Biochemist: What is the target, and where does the binder sit?

Structural biologist: It is a ferredoxin, a small iron-sulfur electron carrier. The binder, a nanobody, covers several loops, the C-terminal tail and neighbouring parts of helices and strands. Every structure and outcome here is a computed prediction, not a laboratory measurement.

Biochemist: The target sequence is: MAKVKSEDKEIEVKDGDFIKDACEEIGVIIACADGTCGVCKVEVEEGMENLNEINEAEKEMGCEGNERLGCQCKIKKGEIKINPVF

The starting nanobody, numbered sequentially along its chain, is: EVQLVESGGGLVRAGGSLRLSCAASLRTSSSIDVIYGWFRQDPGKEREFVAAIEASSGRTSYPDSVKGRFTISKDNARNAVYLQMNNLKPEDTAVYYCAVILRDRRTKEYEIYWGQGTQVTVSS

Modelled complex:
Amino acid sequence: MAKVKSEDKEIEVKDGDFIKDACEEIGVIIACADGTCGVCKVEVEEGMENLNEINEAEKEMGCEGNERLGCQCKIKKGEIKINPVF
Amino acid sequence: EVQLVESGGGLVRAGGSLRLSCAASLRTSSSIDVIYGWFRQDPGKEREFVAAIEASSGRTSYPDSVKGRFTISKDNARNAVYLQMNNLKPEDTAVYYCAVILRDRRTKEYEIYWGQGTQVTVSS
């Protein structure tokens, strides 16, 4: 089991699964139908190496540095710590 | 209940400009985050994100397809949000929807409210 963490929550996620449900529990807004929603943007403070690679939708949404879209990420293993941008 | 009223759509030539407006009938409080958004949809396609602004901070987000051409802004006193669209292109043709997202700061639960849509048509 992998973990998605914030300042005050830890949510277990199966290895390889999307993190969007965990992000939503943390307070990330999931408003997009096809995963191209700028309101689901997060900053990955720790554990970026445990996520799938940034994809074209995330690049088109202007994700830079440690930014990812919460609806696009899968956690391979281990732990990540995220912070909602909105 | 939240109601949203969009206006400002229409027909414009490529290279032109339009300004969309959206007024929200809502009450705010210090315990609620408010995020305004604009989305658009072509017939037969999924709704596409265009812009968002957080009411308290003014933080914005745009996809690359509109960045530098579109500007979202807000008027907190009127609970209103605007989208200034410059250098319009035929591919910007769509129905544009205003959205308001209300999130409880304690529980992190949120709801999204949608407007009825306003048509923007950009002719070449």

What does the binder mutation p.Glu54Ser do to binding?

Structural biologist: It is predicted to enhance binding and becomes the running best. In CDR2, Glu54 rests against the target's Phe86, which serine only grazes. However, binder Arg59 gains a salt bridge to target Glu43, and binder Ser61 a hydrogen bond to target Lys41. Removing a nearby negative charge may free the arginine to pair across the interface.

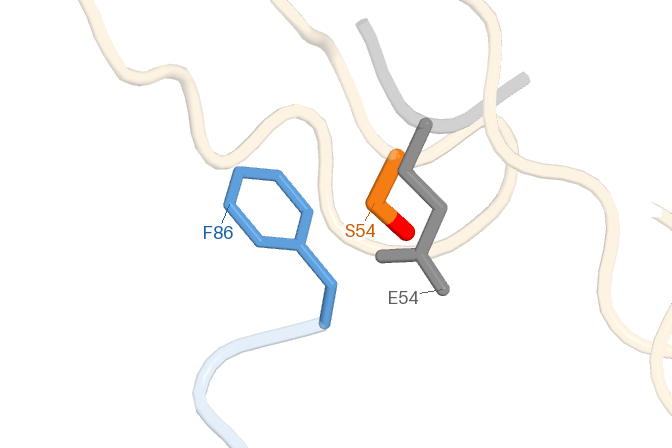
The p.Glu54Ser mutation beside target Phe86, with the old side chain gray, the new one orange and the target blue. Dashes in these pictures mark polar contacts in a single prediction; some don't hold up in repeat predictions, and the text doesn't count them.

Biochemist: Will p.Tyr110Ser let the binder engage more strongly?

Structural biologist: No, far less strongly in the prediction. In CDR3, Tyr110 lies against the target's Glu24 and Ile29, hydrogen bonding to Glu24 and the Ile30 backbone. Serine hardly reaches this patch, probably leaving it poorly covered.

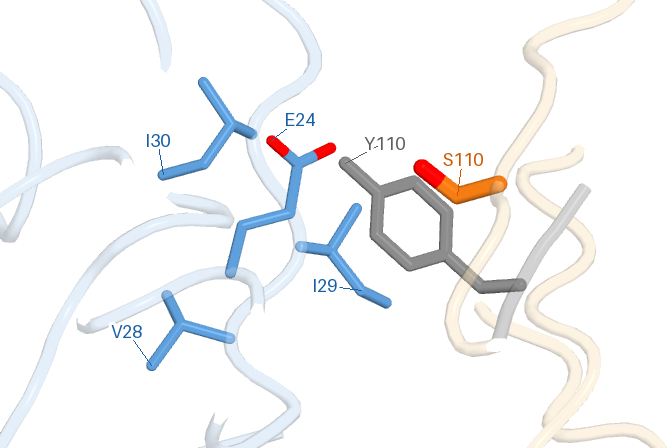
The p.Tyr110Ser mutation with target Glu24, Val28, Ile29 and Ile30.

Biochemist: Does p.Ser61Pro reduce affinity?

Structural biologist: Yes, predicted affinity falls. Proline keeps this CDR2 position's contact with target Phe86 but has no hydroxyl for target Lys41. The lost hydrogen bond is a plausible cause, as is proline's constrained backbone.

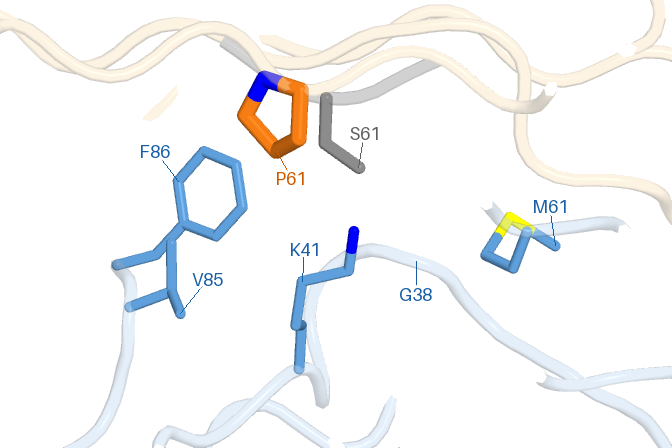
The p.Ser61Pro mutation with target Gly38, Lys41, Met61, Val85 and Phe86.

Biochemist: Is the p.Tyr110Arg variant a better binder than the running best?

Structural biologist: No, it is predicted to be far poorer. It cannot be placed reliably on the target, so its contacts are unknown. A flexible, charged side chain may be a poor substitute for the ring covering the target's hydrophobic Ile29.

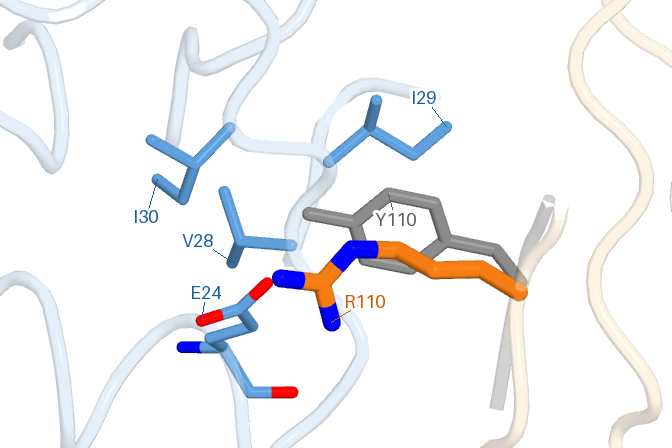
The p.Tyr110Arg variant laid onto the earlier design's pose, with target Glu24, Val28, Ile29 and Ile30.

Biochemist: Should p.Ala52Trp go into affinity maturation?

Structural biologist: Yes, it boosts modelled binding and is carried forward. In CDR2, Ala52 contacts only the target's Phe86. Tryptophan keeps that contact, reaches target Val39 and hydrogen bonds to the backbone of target Cys37, suggesting that the indole fills available space while satisfying its NH. In the binder's framework, Lys67 gains a salt bridge to target Glu64 and a hydrogen bond to the target's Gly62 backbone, although binder Asp64 also comes near that like-charged glutamate.

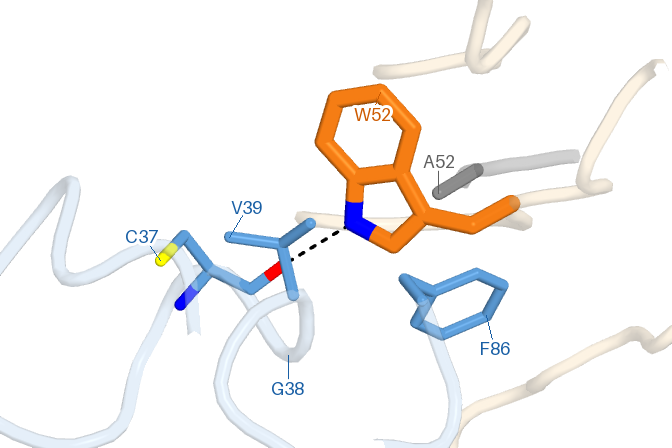
The p.Ala52Trp mutation with target Cys37, Gly38, Val39 and Phe86.

Biochemist: Does p.Ile101Val strengthen the binder's hold?

Structural biologist: No, predicted binding gets much weaker. At this CDR3 position, both side chains touch target Ile29. Binder Lys67 loses its bond to target Gly62, but binder Tyr110 regains one to target Glu24, so the contacts do not explain such a large drop.

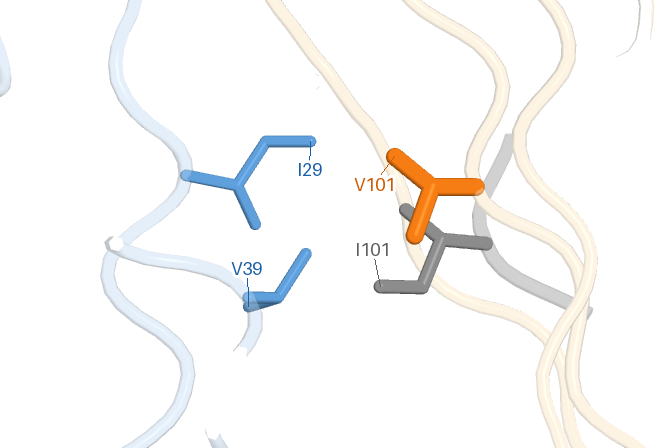
The p.Ile101Val mutation with target Ile29 and Val39.

Biochemist: Explain what p.Tyr110Leu does to binding.

Structural biologist: It leaves predicted binding about unchanged, so tyrosine stays. Leucine gives up the contact with target Ile29 and the bond to target Ile30, meeting target Ala31 instead, while binder Ile35 picks up Ile29. Hydrophobic contact seems able to make up for that hydrogen bond.

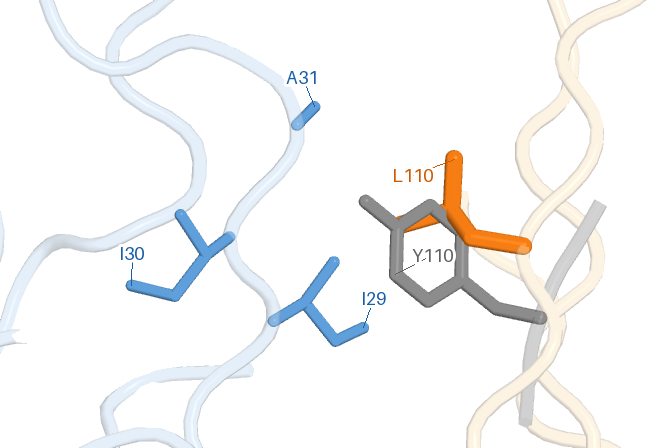
The p.Tyr110Leu mutation with target Ile29, Ile30 and Ala31.

Biochemist: Will p.Lys108Asn + p.Tyr110Phe let the binder engage more strongly?

Structural biologist: Yes, more strongly by prediction, and both join the running best. In CDR3, Lys108 simply leans on target Gly27. Asparagine keeps that contact and adds hydrogen bonds to the target backbone at Glu24 and Val28, a role that suits its short amide. Binder Phe110 loses tyrosine's hydrogen bond but spreads across the target's nonpolar Ile29, Ile30 and Ala31. Either mutation, or both, could supply the gain.

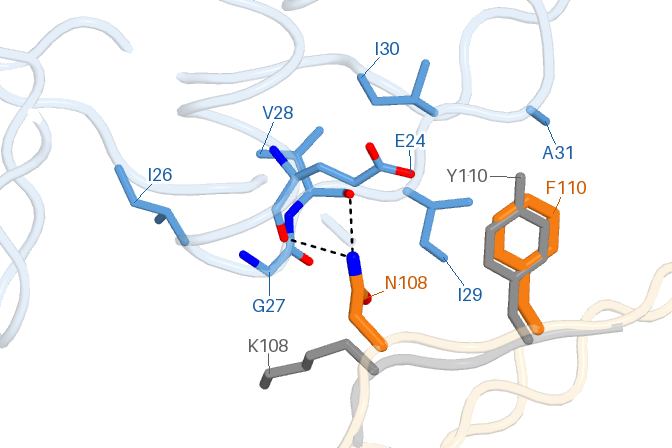
The p.Lys108Asn + p.Tyr110Phe mutations with target Glu24 and Ile26 through Ala31.

Biochemist: Does p.Arg59Leu + p.Phe110Leu reduce affinity?

Structural biologist: Yes, computed affinity drops sharply. In CDR2, Leu59 loses arginine's salt bridge to target Glu43 and most of its contact with target Val85. Binder Leu110 retains only Ile29 of the ring's target partners, and binder Arg103 and Asn108 lose some bonding to the target backbone. The cost cannot be assigned to either mutation alone.

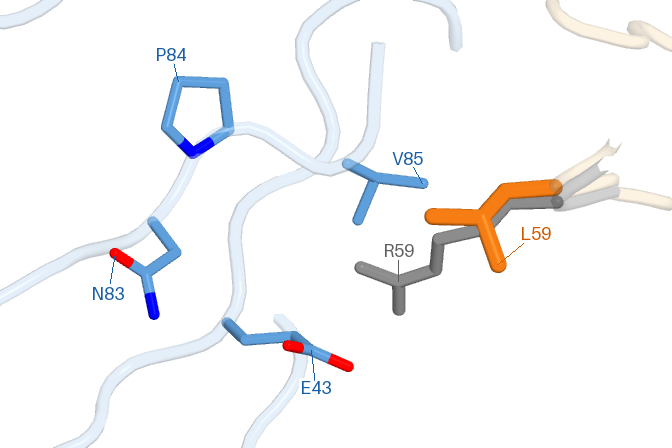
The p.Arg59Leu mutation with target Glu43, Asn83, Pro84 and Val85.

Biochemist: Is p.Trp52Ala + p.Phe110Tyr better than the running best?

Structural biologist: No, it is expected to be a much poorer binder. Alanine gives up target Val39 and the backbone bond to target Cys37. Tyrosine hydrogen bonds to the target's Glu24 and Ile30 but loses the close fit against Ile30 and Ala31. The added polar bonds apparently cannot offset the combined losses.

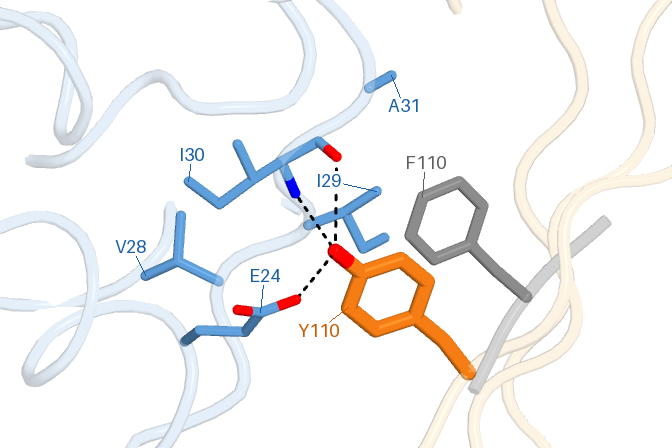
The p.Phe110Tyr mutation with target Glu24 and Val28 through Ala31.

Biochemist: Should p.Trp52Ala alone go into affinity maturation?

Structural biologist: No, it undermines predicted binding. Alanine still meets the target's Phe86 but misses Cys37 and Val39, which supports a contribution from the indole itself. The drop is milder than with tyrosine also restored, suggesting that phenylalanine is preferable at binder position 110 in this background.

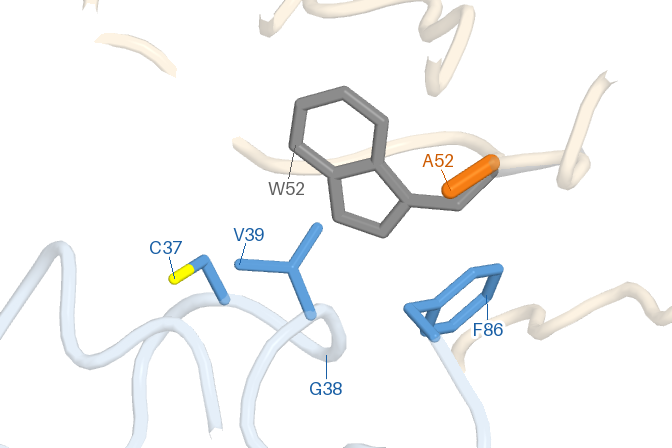
The p.Trp52Ala mutation with target Cys37, Gly38, Val39 and Phe86.

Biochemist: Does p.Ile101Phe strengthen the hold on the target?

Structural biologist: No, modelled binding gets far weaker. Phenylalanine keeps isoleucine's contacts with the target's Ile29 and Val39 and even adds Ala31. Yet binder Phe49 loses target Gly38, and binder Ser54 and Arg103 lose their interactions with target Phe86. The ring may wedge its neighbours away. Since valine also fares badly, this position appears to need a precise size and shape.

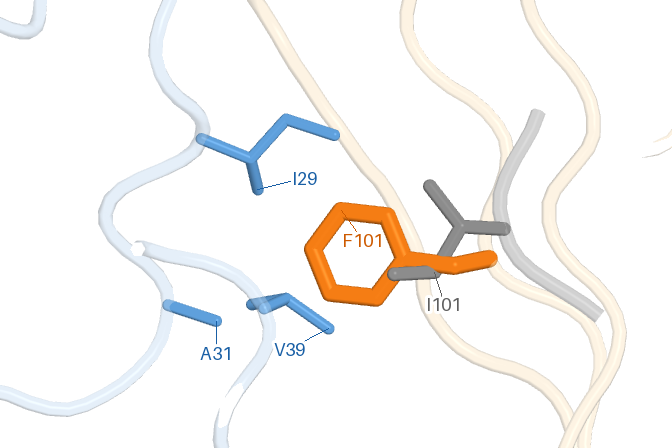
The p.Ile101Phe mutation with target Ile29, Ala31 and Val39.

Biochemist: What does p.Arg59Lys + p.Asn108Val do to binding?

Structural biologist: It is predicted to impair it. Lysine stays against target Val85 but, despite its positive charge, makes no salt bridge to target Glu43. Valine stays against target Gly27 but lacks the amide to bond with the target backbone. Either polar loss could be responsible.

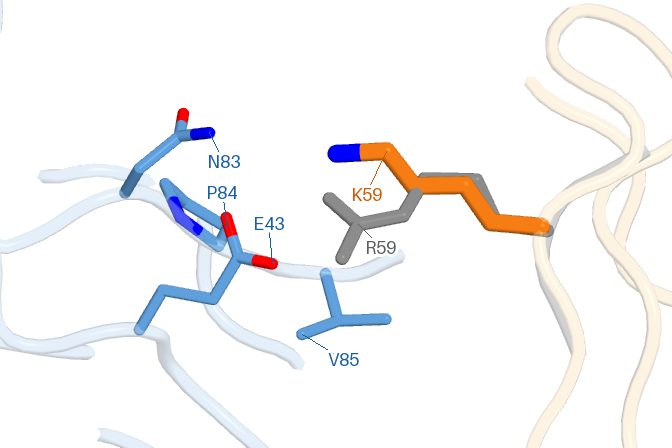
The p.Arg59Lys mutation with target Glu43, Asn83, Pro84 and Val85.

Biochemist: Will p.Arg59Ser + p.Phe110Val let the binder engage more strongly?

Structural biologist: No, less strongly in the prediction. Serine loses the bridge to target Glu43 and only brushes the target's tail. Valine holds the target's Ile29 and Ala31 but not Ile30. Both shorter side chains probably cover the site less well, though their effects are not separated.

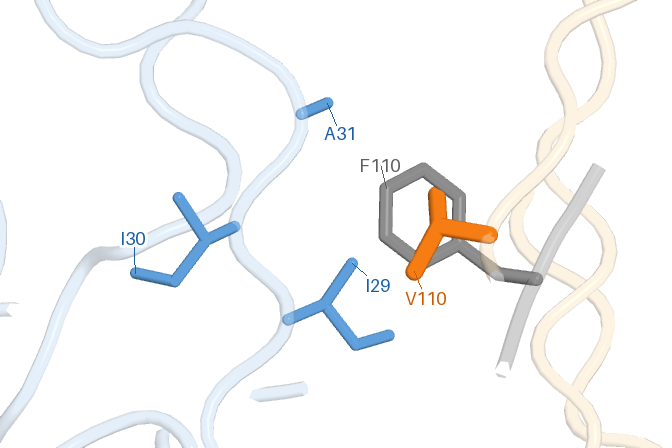
The p.Phe110Val mutation with target Ile29, Ile30 and Ala31.

Biochemist: Does p.Trp52Ala + p.Asn108Lys reduce affinity?

Structural biologist: Yes, it lowers expected affinity. Alanine again loses the target's Cys37 and Val39, while lysine loses the backbone bonds to the target's Glu24 and Val28. The outcome resembles p.Trp52Ala alone, so the separate worth of binder Asn108 remains uncertain.

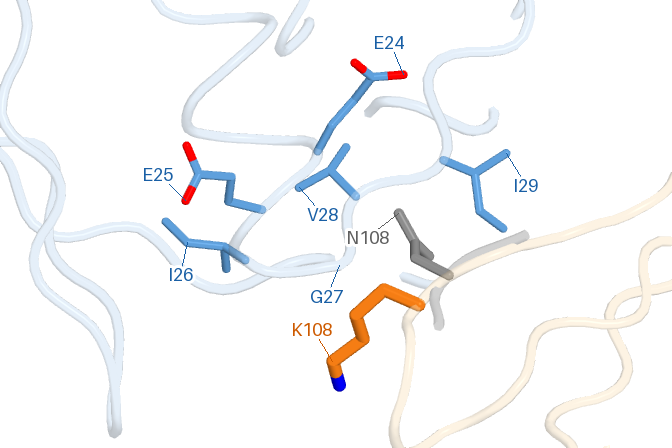
The p.Asn108Lys mutation with target Glu24 through Ile29.

Biochemist: Is the p.Thr60Phe variant a better binder than the running best?

Structural biologist: No, they are predicted to be on par, and threonine stays. Either residue at this CDR2 position only skims target Phe86, so the added ring seems to find nothing useful to cover.

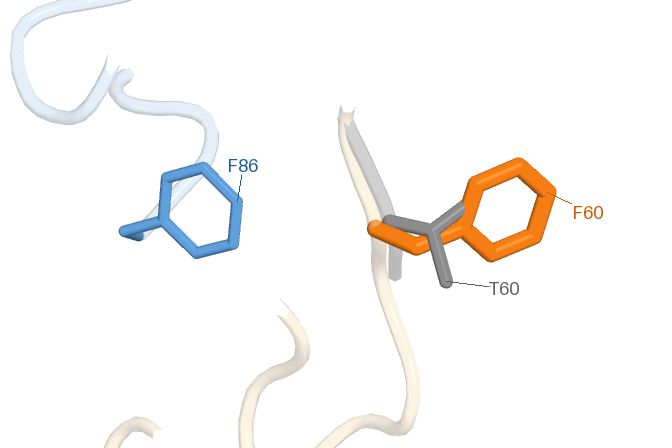
The p.Thr60Phe mutation with target Phe86.

Biochemist: Should p.Arg59Gly go into affinity maturation?

Structural biologist: No, it weakens predicted binding. Glycine removes both the salt bridge to target Glu43 and the contact with target Val85. With no accompanying mutation, this points to a contribution from arginine itself, although a more flexible backbone may also matter.

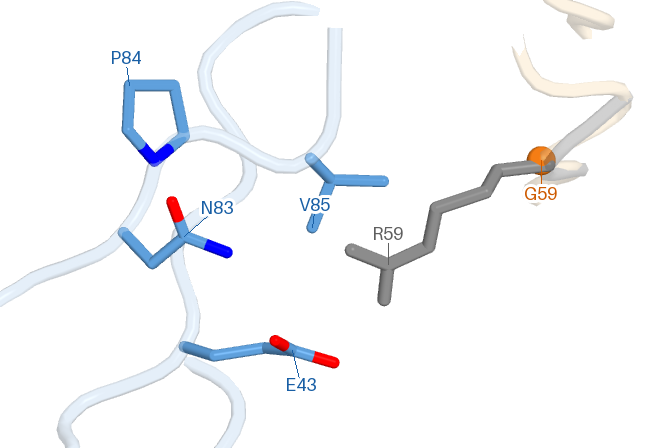
The p.Arg59Gly mutation with target Glu43, Asn83, Pro84 and Val85.

Biochemist: Which design comes out best overall?

Structural biologist: The one carrying p.Ala52Trp + p.Glu54Ser + p.Lys108Asn + p.Tyr110Phe. It is predicted to bind far better than the start, with a confidently modelled interface.

Its sequence is: EVQLVESGGGLVRAGGSLRLSCAASLRTSSSIDVIYGWFRQDPGKEREFVAWISASSGRTSYPDSVKGRFTISKDNARNAVYLQMNNLKPEDTAVYYCAVILRDRRTNEFEIYWGQGTQVTVSS

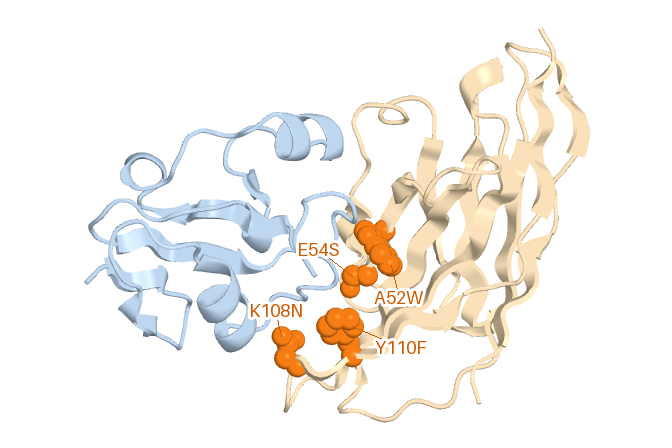
The whole final complex, with the target pale blue, the binder pale orange and the side chains that differ from the start as orange spheres.

Biochemist: What does this target want from a binder?

Structural biologist: The predictions favor well-fitted hydrophobic side chains bordered by specific polar contacts. In CDR2, they favor Trp52 against the target's Cys37, Val39 and Phe86, and a small, neutral Ser54 over glutamate. Binder Arg59 pairs with target Glu43, and binder Ser61 offers its hydroxyl to target Lys41. In CDR3, they favor Ile101 against the target's Ile29 and Val39, and Phe110 across the target's Ile29 to Ala31. Binder Asn108 bonds to the adjoining target backbone, though its individual benefit is unresolved.

On the binder, they argue against shrinking Trp52, removing the Arg59 side chain, putting proline at 61, making Ile101 either smaller or bulkier, and placing serine or arginine at 110. Extra bulk at position 60, which scarcely meets the target, brings no predicted gain.